# A minibinder at the surface of an ArsR family regulator

Our target is an ArsR family transcriptional regulator from Micrococcales: MHREIGRLVESDVVVDRIEGRNRLVRANKSHPLYSLMSQLVLATYGPVPVVRELFGGIDSISELLIFGSWAARRAGIAGPYPNDLDVLVVGDIPRRTLSEQAAVASERLNLAVNITRLAEDEWHAQSPAPFVATVRSRPMLDVLTGELRE

Our starting minibinder, 93 residues long: MSREEREELLRRFQRAVAEGRPVEASAEEAREAPDFFPEAFLEYVEVNAEAFLAFLRALYERAIERFPELRDLRRAESGVDFLLELSEIARRR

Predicted starting complex, target first:
């Protein structure tokens, strides 16, 4: 147990301190691995893997994004815990398929899942509709790559 | 964790970020914290050694599921070995 933590401390991956009988540990922000750990956590925790599993294999989807309050919290913008998950899907997908997958996602995440479907030309328009302009101006979580877009 | 516990944990992390100070978390809190606030988790959370190792094993298992090519790392036999191998790769870039 403590031998493995000792290896991480020796490599500077973590820092530790002793408080009474407890060895307390945190990630070392200065280590080059820190950024990789952060990216892995972002891609593998929370709603991203659920949405990727349920929608990511649908070939006609060109963009799969989480937006709204969830993306804002992930970006570090303070606010309440989200009541729902806002998902944007770009592509020619049957609404029935989206509704079925949203219901599965909602049950697994214990959140209301709201799907917005856009066509390619709506998302890429030179003069985008107000909704598109608003979504693009705020944080988005790219489910297919796991990257946060600010 | 209950909904109310998640809301309280999120508020605690938001305060830690605003004040620039770490916060101690229980093992249960540490396992769920990355769901809300991945950037804040790594920077602001301190946990006992056993909880941190459990987090690393969970992260390793999730990482190889998402990126199966990571299973090909030469020394990836444990969460600690996985991180040490990745740190060597990160140093070269």
């Amino acid at each position: 147990m403590h031998r493995e933590i000792g290896r991480l401390v020796e490599s500077d991956v973590v820092v530790d301190r002793i408080e009474g009988r407890n060895r307390l540990v945190r990630a070392n922000k200065s280590h080059p691995l820190y950024s990789l750990m952060s990216q892995l956590v972002l891609a593998t925790y929370g709603p991203v893997p659920v949405v990727r599993e349920l929608f990511g294999g649908i070939d006609s989807i060109s963009e799969l994004l989480i937006f709204g309050s969830w993306a804002a919290r992930r970006a570090g913008i303070a606010g309440p815990y989200p009541n729902d998950l806002d998902v944007l899907v770009v592509g020619d997908i049957p609404r029935r398929t989206l509704s079925e997958q949203a219901a599965v996602a909602s049950e697994r995440l214990n959140l209301a899942v709201n799907i917005t479907r856009l066509a390619e030309d709506e998302w890429h328009a030179q003069s985008p509709a107000p909704f598109v302009a608003t979504v693009r101006s705020r944080p988005m979580l790219d489910v297919l790559t796991g990257e946060l877009r600010e | 964790m209950s909904r109310e516990e998640r809301e309280e944990l999120l508020r605690r992390f938001q305060r830690a970020v605003a004040e620039g100070r770490p916060v101690e978390a229980s093992a249960e809190e540490a396992r769920e914290a990355p769901d809300f606030f991945p950037e804040a988790f790594l920077e602001y959370v301190e946990v006992n050694a056993e909880a941190f190792l459990a987090f690393l094993r969970a992260l390793y298992e999730r990482a190889i599921e998402r990126f199966p090519e990571l299973r090909d790392l030469r020394r990836a036999e444990s969460g600690v070995d996985f991180l040490l191998e990745l740190s060597e790769i990160a140093r070269r870039r």

Let's begin with the site. The target offers a largely hydrophobic stretch, from Leu33 through Met37, Leu40 and Val41 to Tyr45. Its strands present Arg17, Arg26 and the backbone of Val25, and a loop presents Tyr81. Every structure and outcome here is computed, with no affinity measured. Each design is built on the running best and compared with it, and only improvements carry forward.

## The hydrophobic patch and its rim

We start with F55H and L83I. In simulations of the complex, this variant is predicted to bind less favorably than the starting design. The binder's Phe55 rests against target Val41, whereas histidine only grazes target Tyr45. Binder position 83 keeps target Leu33 and Met37 with either side chain. Losing a hydrophobic ring is the likelier cost, though the replacements come together.

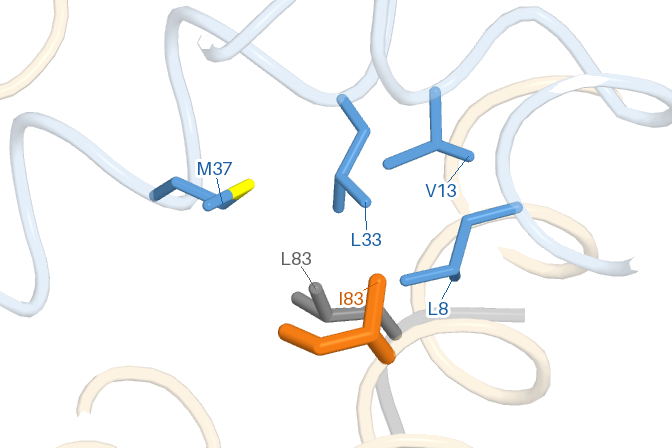
L83I beside target Leu8, Val13, Leu33 and Met37, with the old side chain gray, the new one orange and target residues blue. The close-ups each come from a single predicted structure, whose polar contacts are dashed; the discussion ignores those that don't recur across predictions.

Next come E24D and L59F. The complex is predicted to bind more tightly than the running best. The shorter aspartate gives up a salt bridge to target Arg17 and contact with Leu24, but escapes the like charge of Glu19. The binder's Phe59 keeps target Leu40 and Val41, adding Met37 and a backbone hydrogen bond to Tyr45. The larger ring plausibly covers the patch better, although either replacement could contribute. Both carry forward.

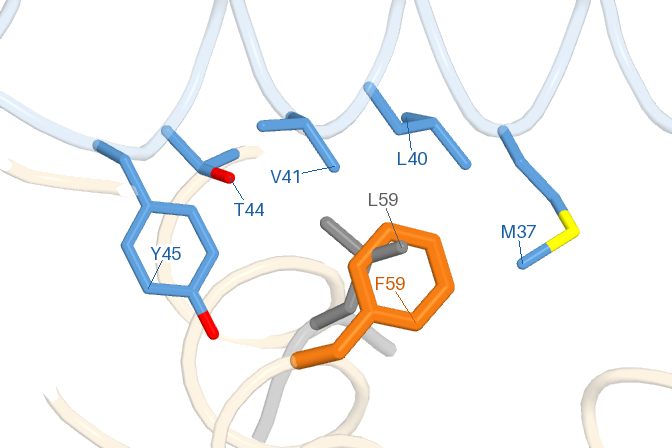
L59F among target Met37, Leu40, Val41, Thr44 and Tyr45.

Now take A18E and S87D. Predicted verdict: loss. The binder's Ala18 has no stable partner, and glutamate merely brushes target Ala78. Aspartate, like the serine it replaces, only skims target His31 and Leu33. A charge beside that leucine may shed water for little return.

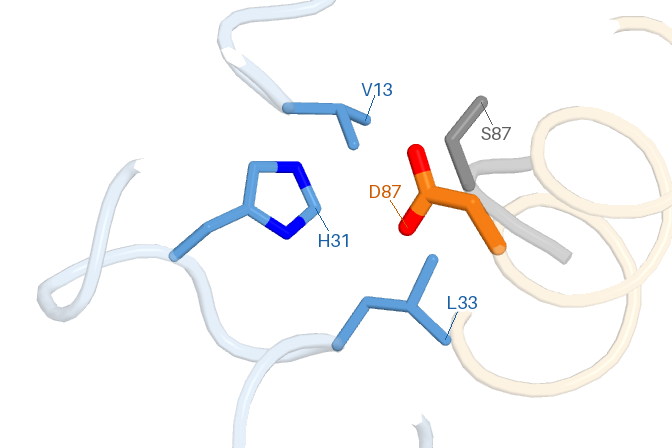
S87D near target Val13, His31 and Leu33.

## Around the target's tyrosines

For the P34I, F36Y and R66E variant, the modelled interface binds far worse. Binder position 34 stays on target Tyr45, and position 66 stays on target Thr44 while escaping the like charge of Arg52. But the binder's ring at 36 moves from target Tyr81 to Leu109 and Asn110, and binder Arg6 and Glu7 also leave that tyrosine. This rearrangement may outweigh the relief from repulsion.

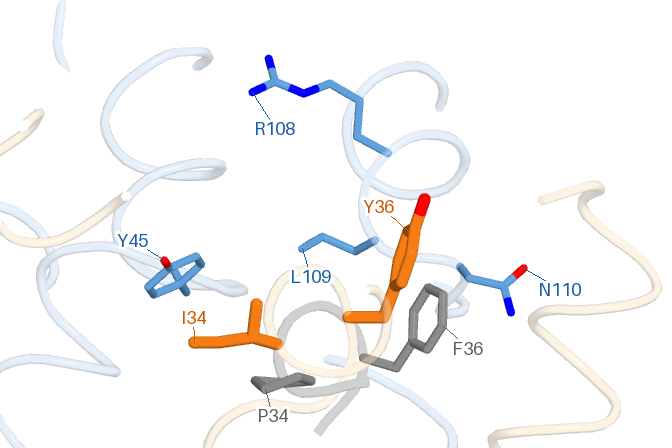
F36Y and P34I with target Tyr45, Arg108, Leu109 and Asn110, the old binder laid onto the new pose.

P34I returns with A90L. In simulations, this variant is predicted to bind far less favorably than the running best. Isoleucine again keeps target Tyr45, while leucine adds target Leu33 to alanine's contact with Pro32. Those contacts don't explain the drop, though binder Arg6 and Glu7 again let go of target Tyr81.

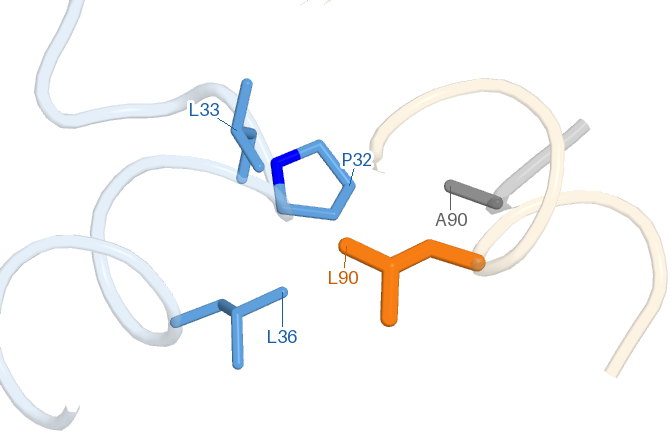
A90L beside target Pro32, Leu33 and Leu36.

Now P34I comes with A58E and A63S. The complex is predicted to bind more tightly than the running best. The binder's Ile34 reaches target Val41 as well as Tyr45. Where binder Ala58 hardly meets that tyrosine, glutamate lies against it and forms a hydrogen bond, a sensible match for a ring bearing a hydroxyl. Binder position 63 remains marginal. Since P34I also appears in two large losses, Glu58 is an appealing explanation, but it isn't isolated. All three carry forward.

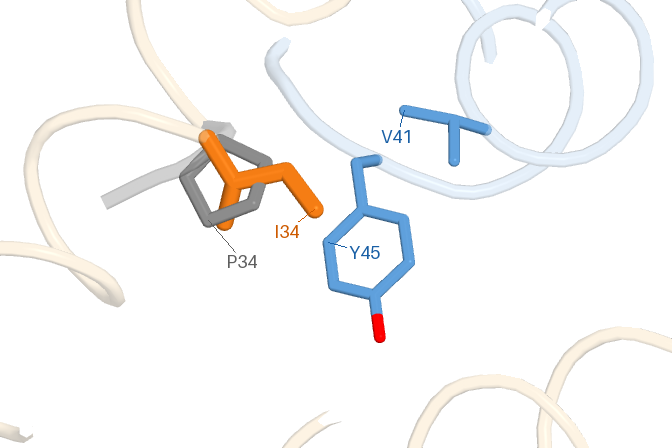
P34I with target Val41 and Tyr45.

Consider L42I and E58R. Predicted verdict: a large loss. The binder's Leu42 nestles among target Ala27, Tyr34, Met37, Ser38 and Val41. Isoleucine, branching nearer the backbone, retains packing only with Ser38 and Val41, plus a backbone hydrogen bond to Tyr34. Meanwhile, binder Arg58 loses glutamate's hold on target Tyr45. Either change could hurt.

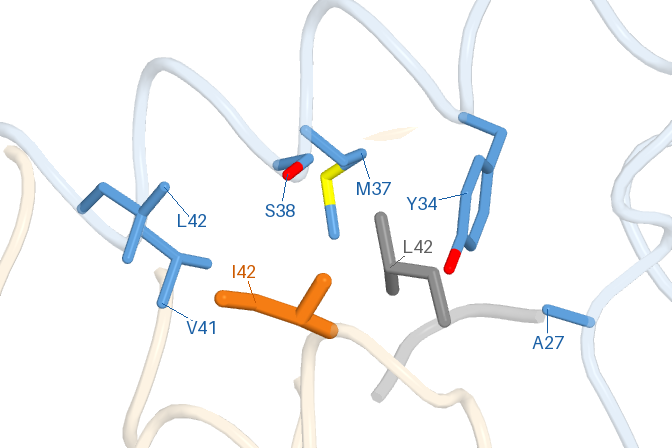
L42I among target Ala27, Tyr34, Met37, Ser38, Val41 and Leu42.

## Target Thr44 and the strand edge

For the R62W, L83M and S87H variant, the interface is predicted to bind far worse. In the running best, binder Arg62 hydrogen-bonds to the backbone of target Thr44, binder Leu83 sits among target Leu8, Val13, Leu33 and Met37, and binder Ser87 meets that same Leu33. The variant cannot be placed reliably, so we can only suspect that the new shapes fit poorly.

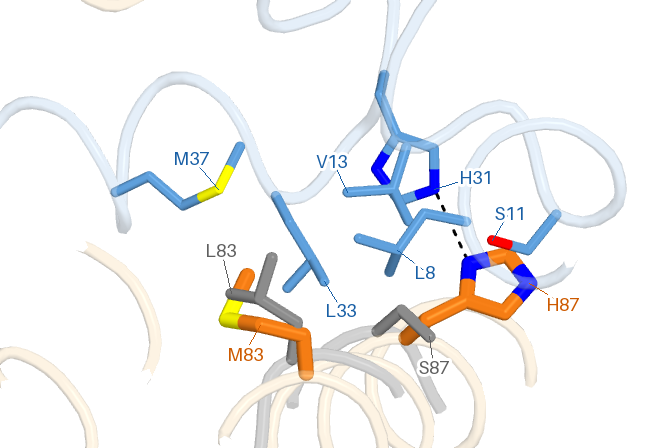
L83M and S87H with target Leu8, Ser11, Val13, His31, Leu33 and Met37.

Next are P38I, E46Y and R91Q. From simulations, this variant is expected to bind far less favorably than the running best. Beforehand, binder Pro38 touches target Leu42 and Arg74, binder Glu46 forms salt bridges with target Arg17 and Arg26, and binder Arg91 hydrogen-bonds to target His31. Again no trustworthy arrangement emerges. Tyrosine cannot supply glutamate's charge, which is one possible cause.

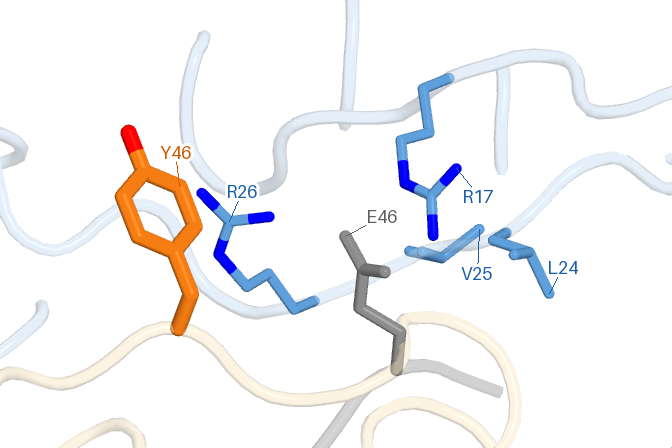
E46Y with target Arg17, Leu24, Val25 and Arg26, the variant laid onto the earlier design's pose.

With A49L and F67N, the complex is predicted to bind far less tightly than the running best. Leucine keeps alanine's contact with target Ile5 and gains a backbone hydrogen bond to Arg23. Asparagine trades phenylalanine's packing against target Leu40 and Ala43 for a hydrogen bond to Thr44. The new polar contacts seem a poor exchange for hydrophobic cover.

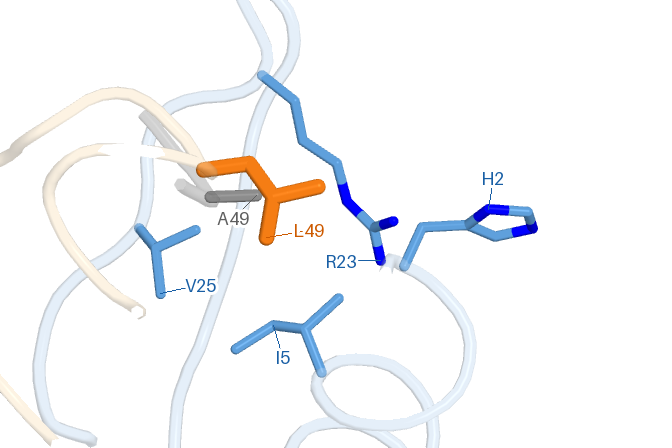
A49L near target His2, Ile5, Arg23 and Val25.

Take E58Q, R62N and F67R. Computed verdict: a large loss. Glutamine gives up glutamate's hydrogen bond to target Tyr45. Asparagine makes one to that tyrosine but drops arginine's bond to the target's Thr44 backbone. Binder Arg67 leaves target Ala43 and scarcely reaches Leu40. The missing phenylalanine is again a suspect, among others.

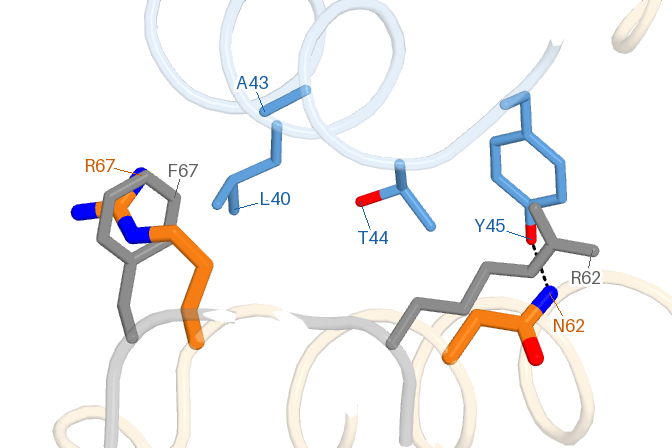
R62N and F67R beside target Leu40, Ala43, Thr44 and Tyr45.

## The target's arginines and outer loops

For the F36Y, F37N and R66E variant, the modelled interface binds better. The binder's ring at 36 leaves target Trp70, Arg73, Tyr81 and Pro82 for Arg108 and Asn110. Binder position 37 switches from target Arg74 to Tyr81. Binder Glu66 keeps target Thr44 and adds a salt bridge to Arg52, pairing opposite charges.

Remember that F36Y and R66E also appear in a large loss, without F37N, A58E or A63S, so context apparently matters. Binder Arg6 and Glu7 leave target Tyr81 here too, so that departure alone cannot explain the earlier losses. All three replacements carry forward.

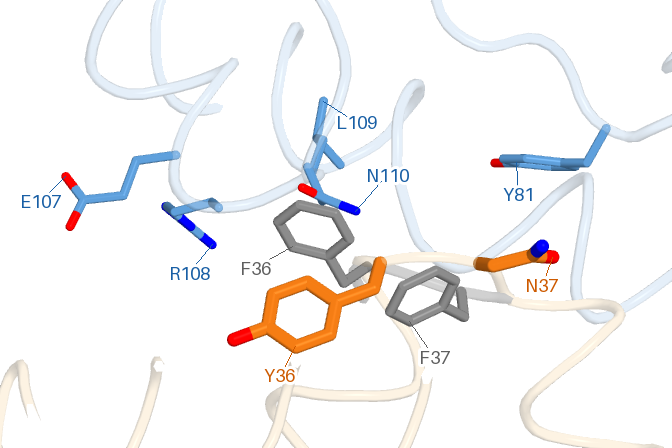
F36Y and F37N with target Tyr81 and Glu107 through Asn110, the old binder laid onto the new pose.

Now E46A and R91Y. In simulations, this variant is predicted to bind far less favorably than the running best, and its placement is uncertain. Binder Arg91 has no consistent partner by now, whereas binder Glu46 bridges target Arg17 and Arg26. Both designs that remove this glutamate lack a reliable pose, suggesting an anchor, although neither changes it alone.

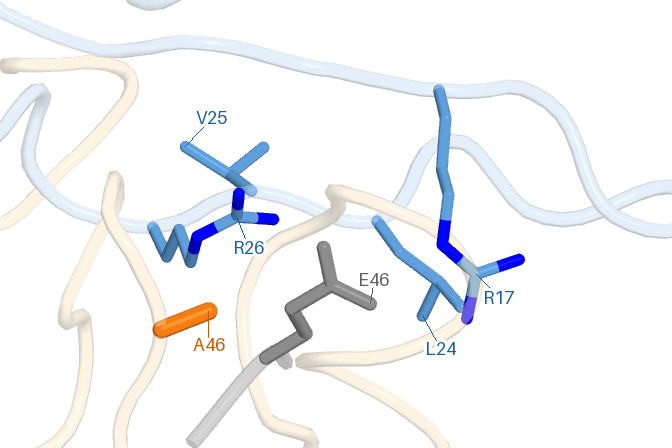
E46A with target Arg17, Leu24, Val25 and Arg26, the variant laid onto the earlier design's pose.

With L10Y, F67A and L86M, the complex is expected to bind far less tightly than the running best. Binder position 10 moves from target Asn110 to Arg73, Pro80 and Tyr81, while binder Tyr36 and Asn37 lose their new partners. Methionine adds target Leu40 to leucine's contacts with Leu33 and Leu36, but alanine abandons target Leu40 and Ala43. Both the lost ring and the reshuffling could contribute.

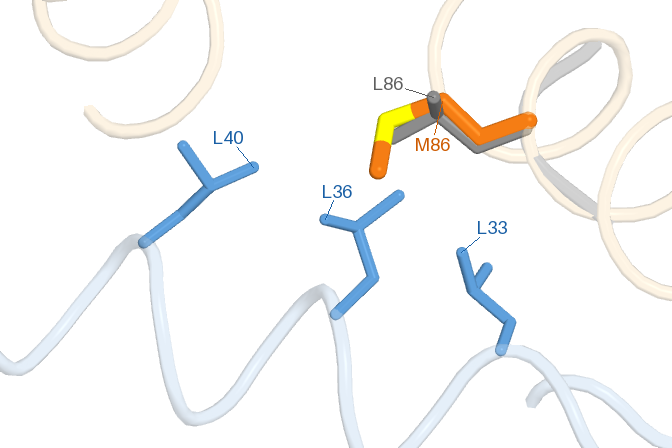
L86M with target Leu33, Leu36 and Leu40, the old binder laid onto the new pose.

Consider I34L, E58V and V80R. Predicted verdict: a large loss. Binder positions 34 and 58 still touch target Tyr45, but valine's side chain cannot hydrogen-bond to it. Binder Val80 leans on target Leu8, while arginine finds no lasting partner. Losing either interaction may matter.

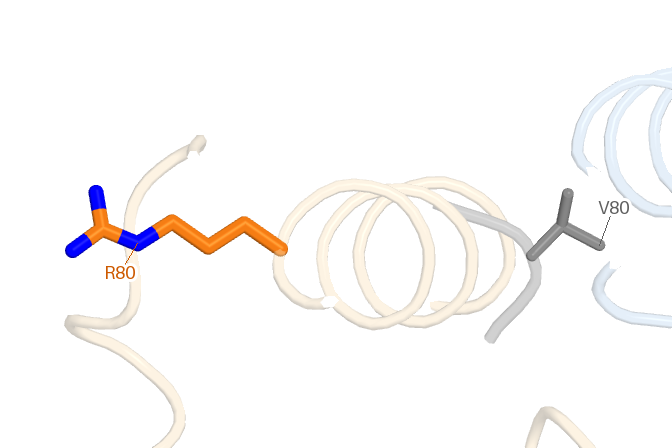
V80R, the old binder laid onto the new pose, with no target residue close enough to draw.

## The whole interface

The best design overall carries E24D, P34I, F36Y, F37N, A58E, L59F, A63S and R66E. Its interface is modelled with confidence, and it is predicted to bind far better than the start.

Here is its sequence: MSREEREELLRRFQRAVAEGRPVDASAEEAREAIDYNPEAFLEYVEVNAEAFLAFLREFYERSIEEFPELRDLRRAESGVDFLLELSEIARRR

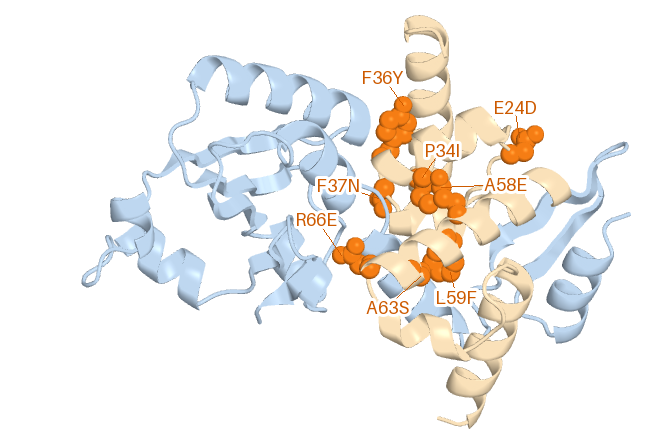
The final complex, with the target pale blue, the binder pale orange and side chains that differ from the start as orange spheres.

So what does this target want? The predictions favor hydrophobic cover from the binder: phenylalanines at 55, 59 and 67, leucines at 42 and 83, and valine at 80. Around that core, they favor polar side chains with definite partners: binder Glu46 for target Arg17 and Arg26, binder Glu58 for target Tyr45, binder Arg62 for the target's Thr44 backbone, and binder Glu66 for target Arg52.

Because the replacements come in groups, these individual roles remain inferences. Still, the predictions argue against removing the charge at binder position 46, giving up the hydrogen bond at 58, making 67 small or polar, or putting charges at 80 and 87, beside the target's leucines.